Biochemist: The target is a bacterial N-(5'-phosphoribosyl)anthranilate isomerase, with this sequence: MVKVKICGITDLRDALKAHELGADFVGFIFFENSPRRMDVEHARVIIEDLPEDLAKVGLFFNQDFENVKSTAGKCHLDIIQLHGDEDPDYCRRLSGDFRIIKSFKVKDDSSLKVVDDYDEVDYYLFDTYLEGVPGGTGVSFDWDIISGRPFKKPVFLAGGLTPGNVREAINKAFPYAVDVASGVERSPGKKDYRLLKEFIYNAKKI

The starting minibinder is: MEEFRRRLFEISYELMERAEGATSEEEVEEYGREFERRFNRAVEELGITDREAIKEHFRVFFTRLQAVLEDNLKWRQR

Backbone model:
């Protein structure tokens, strides 16, 4: 079955509900300018109360290397997601200590030219590119852009996913995992449990 | 061609699920061989004759399957 990541967790109850419903990953956002940004100490307390078999992902955007390492260690993160312009050397320096997702903004086929330069990451994540918008727009990119590509790392598919479109996205992109934030929320950083259930059921239904 | 791709998705996700318990390189290799056998059977059963399409689809689906199998093995050997 495809794996499911629920991103933008801001409280324990939402993370526990996501896990109960079958989510495999939960994401905590540590960069500025996100309405879902978490305080490091608060995220640590939440993570300490989460099941071991739920993967804990921390999201970072063009941040100082030592700050990323410190936050990941304090929070006991399983995975670091690099959501900015971090280059292959940055990823390589980090890879010895953590599993890494590198995010790429996809506009068209040319957006994928640099992906193979990222040999020292564990996963790729593909998200929607919109000029002048930092991400999380609720708009999907053309999934056929990635459908015919033989990626050497497992693929997370993100960008505008909802309970209504996730099956089409899976059938076109053939991802390892799907990633959702706003598509299952009642407001930024607060999950809607009916949408969570519908999303996870539709994603894992074969 | 849509039916061929749908068949390949089913094969791939089934093998990924079964392989979650894989603990050795030998098991990973056996899943790769099983994918190849089922891929070839699908080609024959669906009458796919476009050699370039066959090659391209095998490369795409096999490479992505191997990426997942190798990731599973890496984290079980930690």
């Amino acid at each position: 079955m495809v794996k499911v990541k629920i991103c933008g967790i801001t409280d324990l109850r939402d993370a526990l509900k996501a896990h109960e419903l079958g989510a495999d990953f939960v994401g905590f956002i540590f960069f500025e300018n996100s309405p879902r940004r978490m305080d490091v100490e608060h995220a640590r307390v939440i993570i300490e109360d989460l099941p071991e078999d739920l993967a804990k992902v921390g999201l970072f955007f063009n941040q100082d290397f030592e700050n990323v390492k410190s936050t990941a260690g304090k929070c006991h993160l399983d995975i670091i997601q690099l959501h900015g312009d971090e280059d292959p050397d940055y990823c390589r320096r980090l890879s010895g200590d953590f599993r890494i997702i590198k995010s790429f903004k996809v506009k068209d086929d040319s957006s994928l030219k640099v992906v193979d330069d990222y040999d020292e990451v564990d996963y790729y994540l593909f998200d929607t590119y919109l000029e002048g918008v930092p991400g999380g727009t609720g708009v999907s990119f053309d999934w056929d852009i990635i459908s015919g590509r033989p990626f050497k790392k497992p693929v997370f598919l993100a960008g505008g996913l909802t309970p209504g479109n996730v099956r089409e996205a899976i059938n076109k992109a053939f991802p390892y995992a799907v990633d959702v934030a706003s598509g299952v929320e009642r407001s930024p950083g607060k999950k809607d449990y009916r949408l969570l259930k519908e999303f996870i059921y539709n994603a894992k239904k074969i | 061609m849509e039916e061929f791709r749908r068949r390949l998705f089913e094969i791939s996700y089934e093998l990924m699920e079964r392989a979650e318990g894989a603990t050795s390189e030998e098991e990973v290799e056996e899943y790769g061989r099983e994918f190849e056998r089922r891929f070839n059977r699908a080609v024959e059963e669906l009458g796919i004759t476009d050699r370039e399409a066959i090659k391209e689809h095998f490369r795409v689906f096999f490479t992505r399957l191997q990426a997942v199998l190798e990731d599973n093995l890496k984290w079980r050997q930690r």

Structural biologist: All the structures and binding outcomes here are predicted by computation rather than measured.

Biochemist: What does changing the binder's Val60 to Asp do to the strength of the complex?

Structural biologist: It is predicted to weaken it greatly. Val60, on helix 3, rests against the target's loop residues Gly148 and Arg149, whereas the Asp variant has no reliable placement. Partly burying a carboxylate there is probably costly. Valine stays.

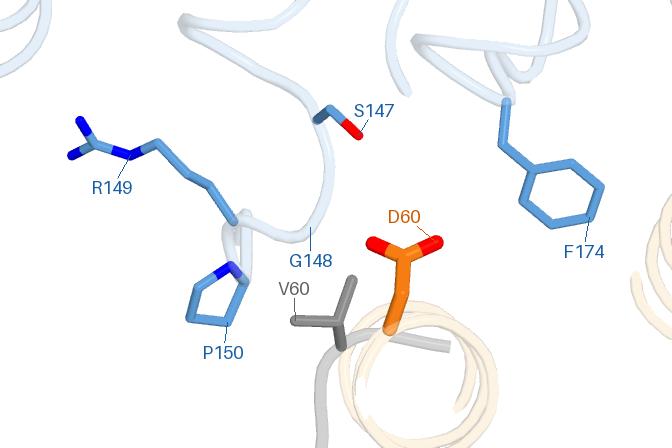
Val60 to Asp near target Gly148 and Arg149, with the old side chain gray, the new one orange and target residues blue. Here and below, any dashes link polar atoms that lie close in one sampled model; the discussion ignores those that don't recur across predictions.

Biochemist: Is combining Phe9 to Glu, Tyr13 to Glu, Arg37 to Glu and Asp71 to Ala an upgrade?

Structural biologist: No, a predicted downgrade. On helix 1, Glu9 and Glu13 still reach target Phe174 but lose the rings' other contacts, including Tyr13's hydrogen bond to the target's Pro175 backbone. Ala71 gives up target Tyr123, while position 37 lies outside the interface. Lost aromatic surface may matter, but no substitution is isolated.

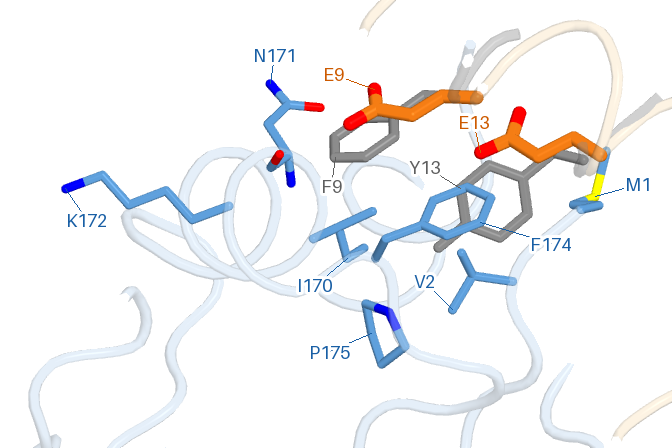
Tyr13 to Glu and Phe9 to Glu, near target Asn171, Phe174 and Pro175.

Biochemist: How does Arg64 to Lys alter the way the binder recognises the target?

Structural biologist: Predicted recognition worsens sharply. From helix 3, Arg64 hydrogen-bonds to the target backbone at Ile146, Arg149, Ala173 and Phe174, and lies against Phe151 and Phe174. With lysine, no convincing complex emerges. It keeps the charge, but its amine presumably cannot bridge those loops as arginine's broad guanidinium group does.

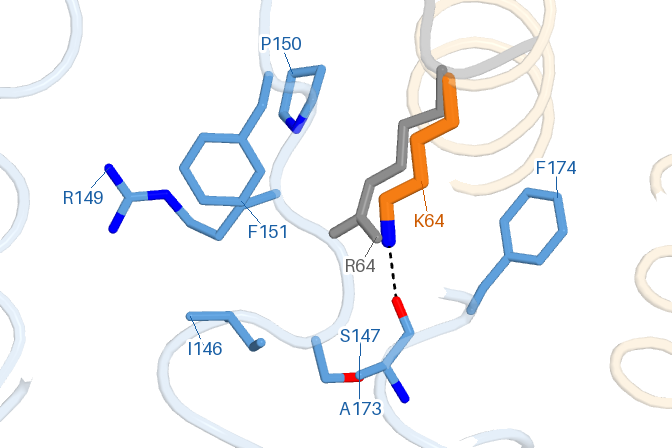
Arg64 to Lys, with target Ile146, Arg149, Ala173 and Phe174.

Biochemist: What does Arg64 to Leu do to binding strength?

Structural biologist: Modelled binding is far weaker, and the binder's position becomes uncertain. Leucine might suit the target's nearby phenylalanines, but its side chain cannot replace any of arginine's hydrogen bonds.

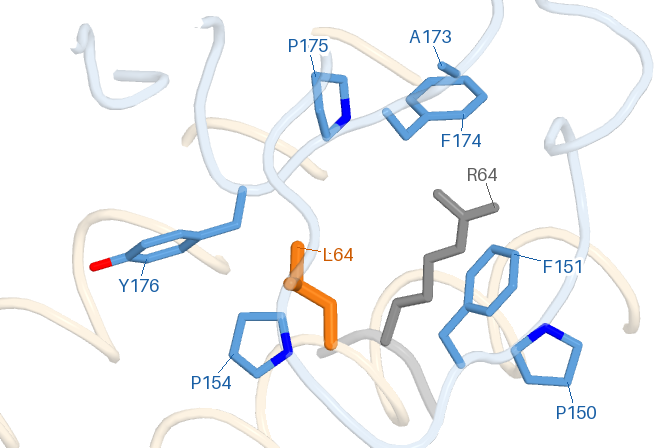
Arg64 to Leu, near target Phe151 and Phe174.

Biochemist: Is Ala67 to Ile an upgrade?

Structural biologist: No, a large computed downgrade. Ala67, on helix 3, nestles against target Lys152, Lys153 and Pro154. The Ile variant has no dependable fit, suggesting too little room for a branched side chain.

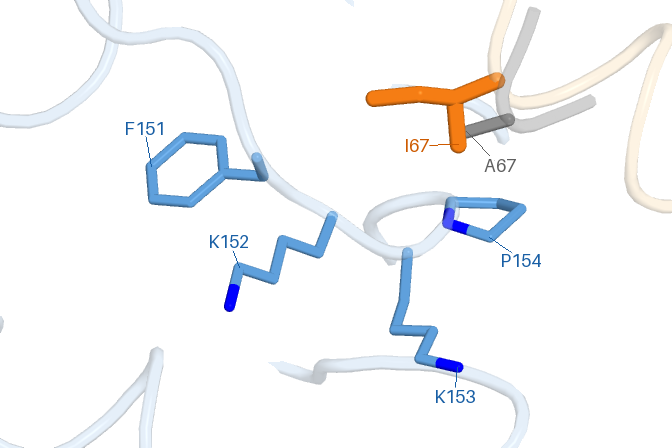
Ala67 to Ile, beside target Lys152, Lys153 and Pro154.

Biochemist: How does Asp71 to Glu affect recognition?

Structural biologist: Recognition is essentially unchanged in the prediction. Glu71, on helix 3, still touches target Tyr123 and Pro154, losing the hydrogen bond to Tyr123 and adding contact with target Asp122. Either acid leaves a negative charge near that aspartate. The starting sequence remains the best design so far.

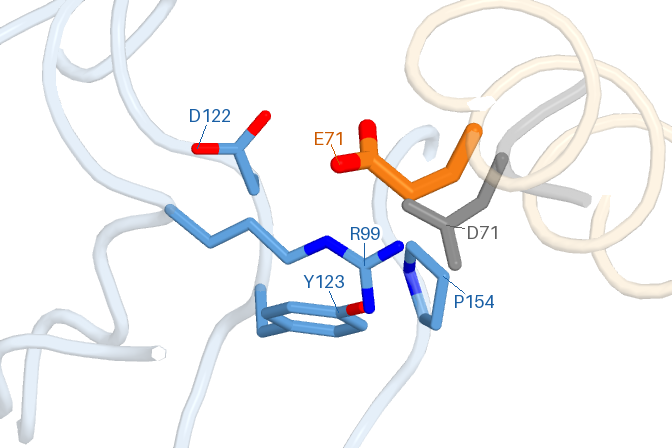
Asp71 to Glu, with target Asp122, Tyr123 and Pro154.

Biochemist: What do Glu20 to Met, Glu56 to Ala, Val60 to Met and Trp75 to Val together do to the strength of the complex?

Structural biologist: They are expected to weaken it severely, leaving no trustworthy arrangement. Beforehand, Glu20 forms a salt bridge with target Lys3, Trp75 leans on target Arg99 and Asp122, and Val60 meets the target's Gly148 loop, which Glu56 only grazes. Disturbing any of these could contribute.

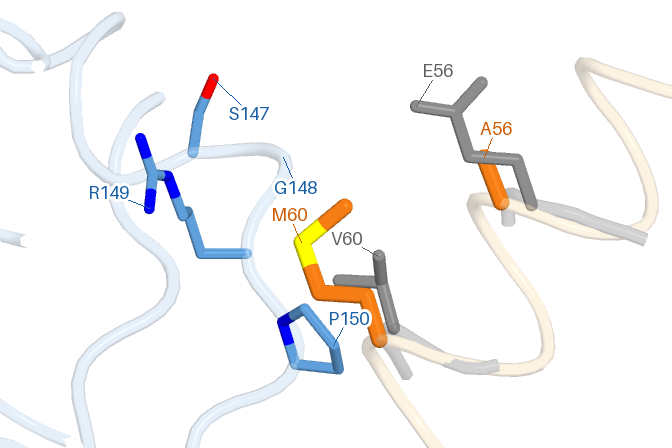
Val60 to Met and Glu56 to Ala, laid onto the earlier design's pose near target Gly148 and Arg149.

Biochemist: Is Glu17 to Trp with Arg64 to Leu an upgrade?

Structural biologist: No, a steep predicted downgrade, without a settled binding mode. Glu17, on helix 1, only brushes target Met1. Leu64 is already damaging alone, and tryptophan evidently does not make up for the missing arginine.

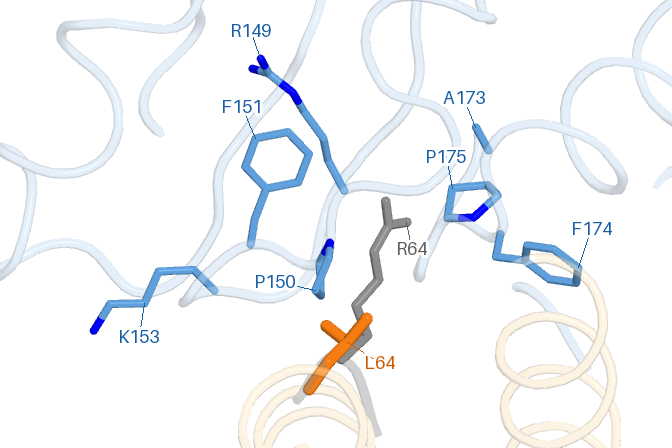
Arg64 to Leu, with target Arg149, Phe151 and Phe174.

Biochemist: How do Val60 to Lys and Ala67 to Phe alter recognition?

Structural biologist: Computed recognition is much worse, and the binder cannot be placed with confidence. Both substitutions put bigger side chains where compact ones meet the target's loop from Gly148 to Pro154. Crowding is plausible, especially given the Ile67 result.

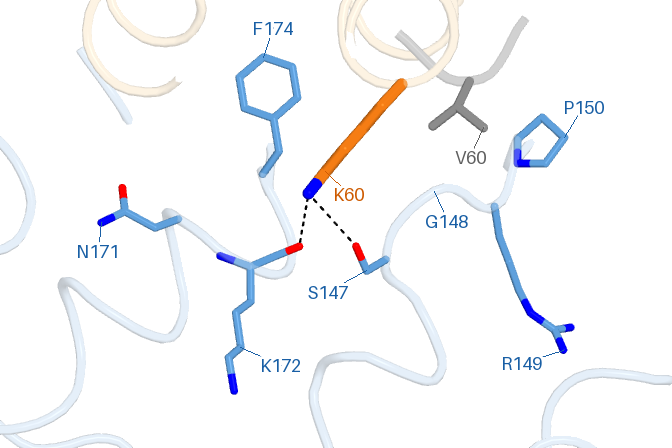
Val60 to Lys, near target Gly148, Arg149 and Pro150.

Biochemist: What does Ala67 to Gln do to binding strength?

Structural biologist: Predicted binding weakens greatly, with no clear docking position. Glutamine is polar and more flexible than isoleucine, so their shared difficulty beside target Lys152 to Pro154 is probably size.

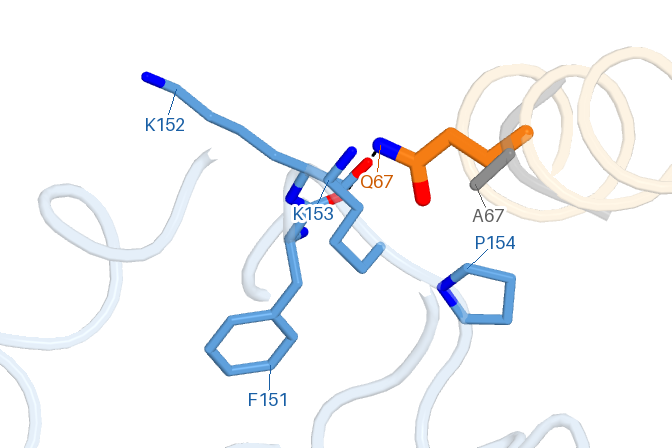
Ala67 to Gln, beside target Lys152, Lys153 and Pro154.

Biochemist: Is Arg64 to Pro with Lys74 to Ala an upgrade?

Structural biologist: No, a major downgrade in the model. Pro64 touches target Phe174 but loses arginine's hydrogen bonds, and may distort helix 3. Ala74 gives up a salt bridge to target Asp122. The binder shifts, and a new hydrogen bond from its Arg59 to the target's Gly148 backbone does not compensate.

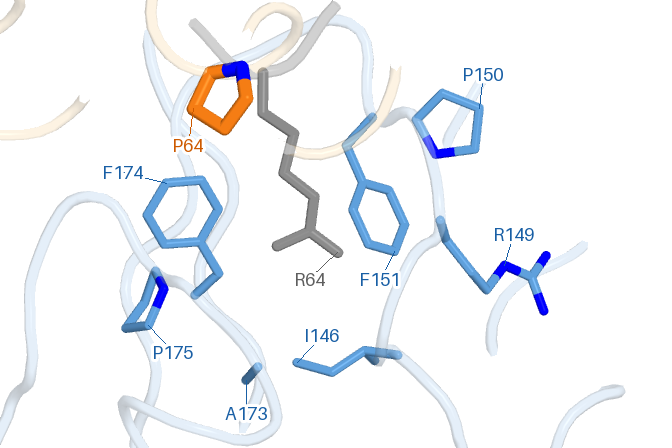
Arg64 to Pro, with target Ile146, Arg149 and Phe174.

Biochemist: How do Tyr13 to Phe, Glu56 to Met, Thr63 to Ser and Lys74 to Leu change recognition?

Structural biologist: It is predicted to worsen greatly. Phe13 touches target Met1 and Val2 but leaves Ile170 and Phe174, and lacks the hydroxyl that bonds to the Pro175 backbone. Leu74 loses the salt bridge, Ser63 still meets target Pro150, and Met56 makes no lasting contact. The missing polar links are likely suspects, though this step cannot separate them.

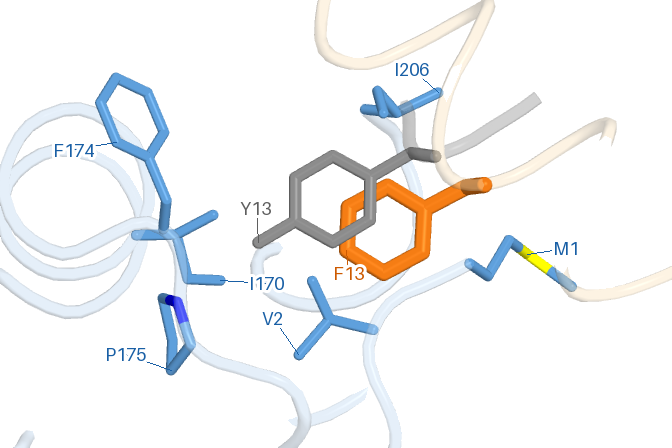
Tyr13 to Phe, near target Met1, Val2, Phe174 and Pro175.

Biochemist: What does Phe9 to Asn do to the strength of the complex?

Structural biologist: It strengthens the modelled complex. Phe9 lies against target Asn171 and Phe174, whereas Asn9 hydrogen-bonds to the backbone of Asn171. A small neutral amide seems to suit this end of a target helix. The best design so far now carries Asn9.

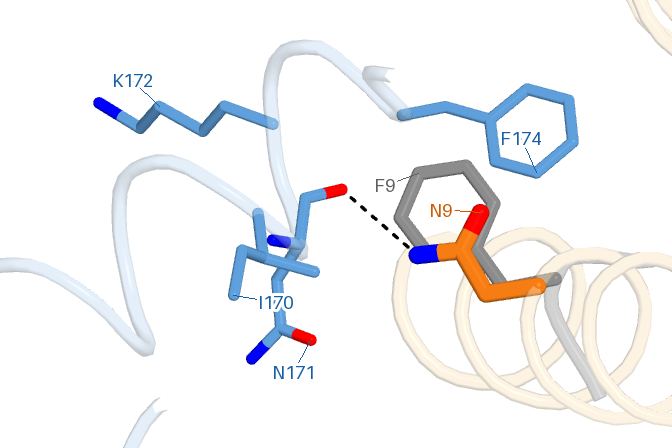
Phe9 to Asn, beside target Asn171 and Phe174.

Biochemist: Is adding Ser12 to Gly and Phe61 to Tyr an upgrade?

Structural biologist: Yes, a predicted upgrade, and both carry forward. Gly12, on helix 1, largely gives up serine's contact with target Phe174. Tyr61, on helix 3, keeps its contact with that ring, and the binder's Asn9 now reaches it too. The ring may settle better between the helices, but neither substitution can be credited alone.

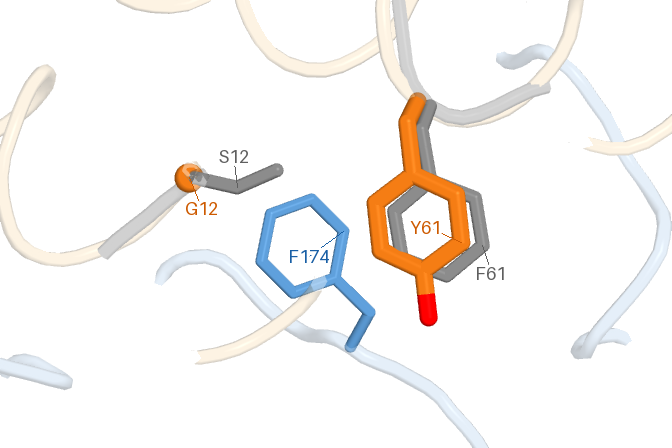
Phe61 to Tyr and Ser12 to Gly, around target Phe174.

Biochemist: How do Ala22 to Val, Arg59 to Glu, Asp71 to Val and Asn72 to Tyr alter recognition?

Structural biologist: Computed recognition improves. Val71 stays against target Tyr123 and Pro154, giving up a hydrogen bond but removing the like charge near Asp122. Tyr72 newly reaches target Tyr176, and Trp75 gains target Phe98. Glu59 mostly withdraws from target Pro150, while Val22 sits in a loop off the interface. Less repulsion and more nonpolar contact could explain the joint gain. All four join the best design so far.

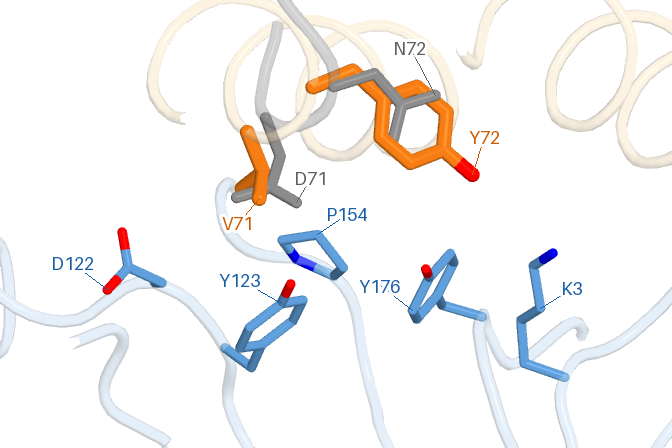
Asp71 to Val and Asn72 to Tyr, with target Asp122, Tyr123, Pro154 and Tyr176.

Biochemist: What does Tyr61 to Glu do to binding strength?

Structural biologist: It weakens predicted binding. Glu61 still touches target Phe174, but the binder's Met16 no longer does. Asn9 also loses its hydrogen bond, and Thr63 its contact with target Lys152. A carboxylate is probably a poor neighbour for the phenylalanine ring, so tyrosine stays.

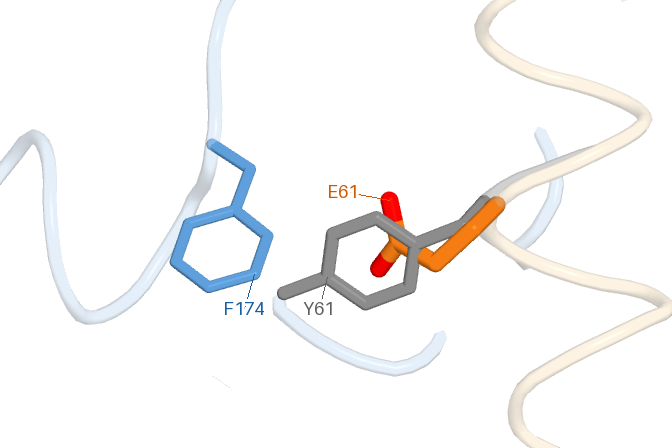
Tyr61 to Glu, beside target Phe174.

Biochemist: Is Val60 to Arg with Arg64 to Lys an upgrade?

Structural biologist: No, a computed downgrade. Arg60 gains a hydrogen bond to the target's Ser147 backbone, but Lys64 keeps only the bond to target Ala173 from arginine's network. Asn9's hydrogen bond and the contacts with target Lys152 also disappear. Charge alone again seems insufficient at position 64.

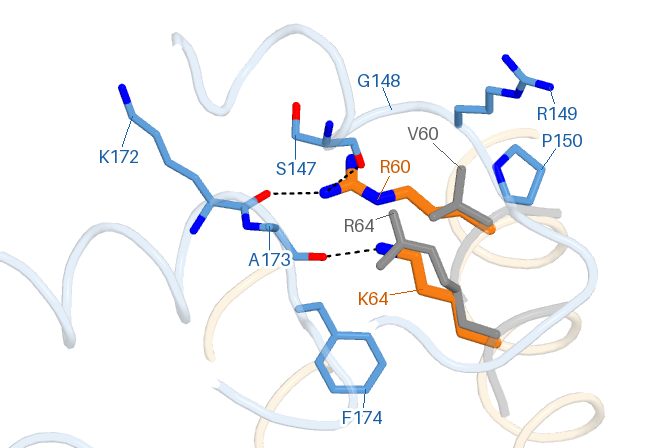
Arg64 to Lys and Val60 to Arg, near target Ser147, Ala173 and Phe174.

Biochemist: How does Arg5 to Glu alter recognition?

Structural biologist: Predicted recognition is about the same. Arg5, on helix 1, only skims target Asn171, and Glu5 has no persistent contact, which probably explains why reversing the charge matters little. The substitution is not kept.

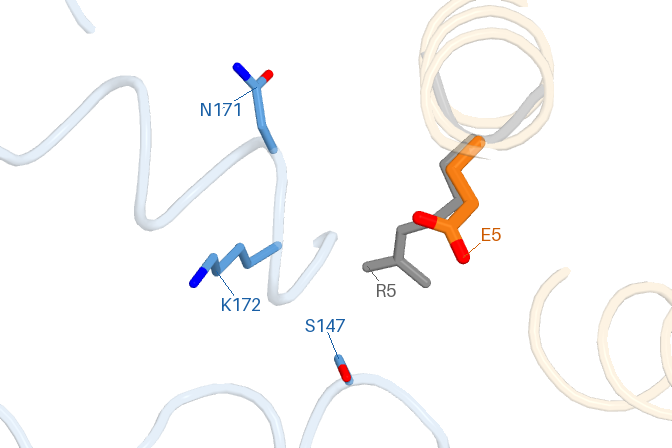
Arg5 to Glu, near target Asn171 and Lys172.

Biochemist: Which design comes out best overall?

Structural biologist: The one combining Phe9 to Asn, Ser12 to Gly, Ala22 to Val, Arg59 to Glu, Phe61 to Tyr, Asp71 to Val and Asn72 to Tyr. It is predicted to bind far better than the start, with a confidently modelled interface: MEEFRRRLNEIGYELMERAEGVTSEEEVEEYGREFERRFNRAVEELGITDREAIKEHFEVYFTRLQAVLEVYLKWRQR

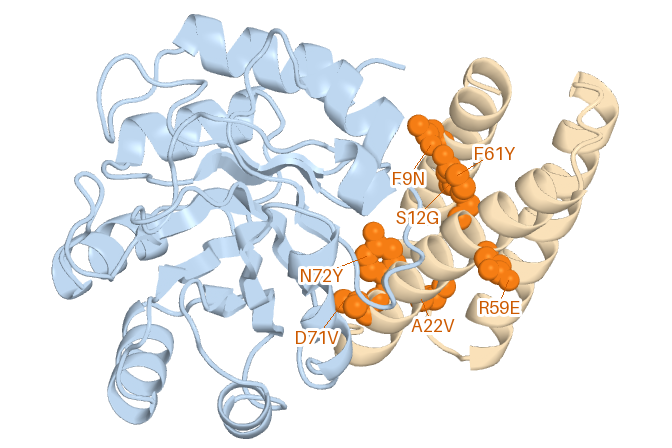
The final complex, with the target pale blue, the binder pale orange and side chains that differ from the start as orange spheres.

Biochemist: So what does this target want from a binder?

Structural biologist: The predictions favor arginine at binder position 64, bonding to the backbone of the target's loops, and a close, uncharged surround for target Phe174, supplied by Asn9, Tyr13, Met16 and Tyr61. Asn9 and Tyr13 also offer hydrogen bonds to the target backbone.

Along helix 3, they favor compact Val60 and tiny Ala67, then nonpolar or aromatic side chains at 68, 71 and 72 against target Tyr123, Pro154 and Tyr176, with Trp75 beside target Phe98 and Arg99. The best design also keeps salt bridges from Glu20 to target Lys3 and from Lys74 to target Asp122, though neither is examined alone.

They disfavor replacing Arg64, enlarging Ala67 and putting an acid at 60 or 61. Combined substitutions also suggest keeping Tyr13's hydroxyl and avoiding a negative charge at 71.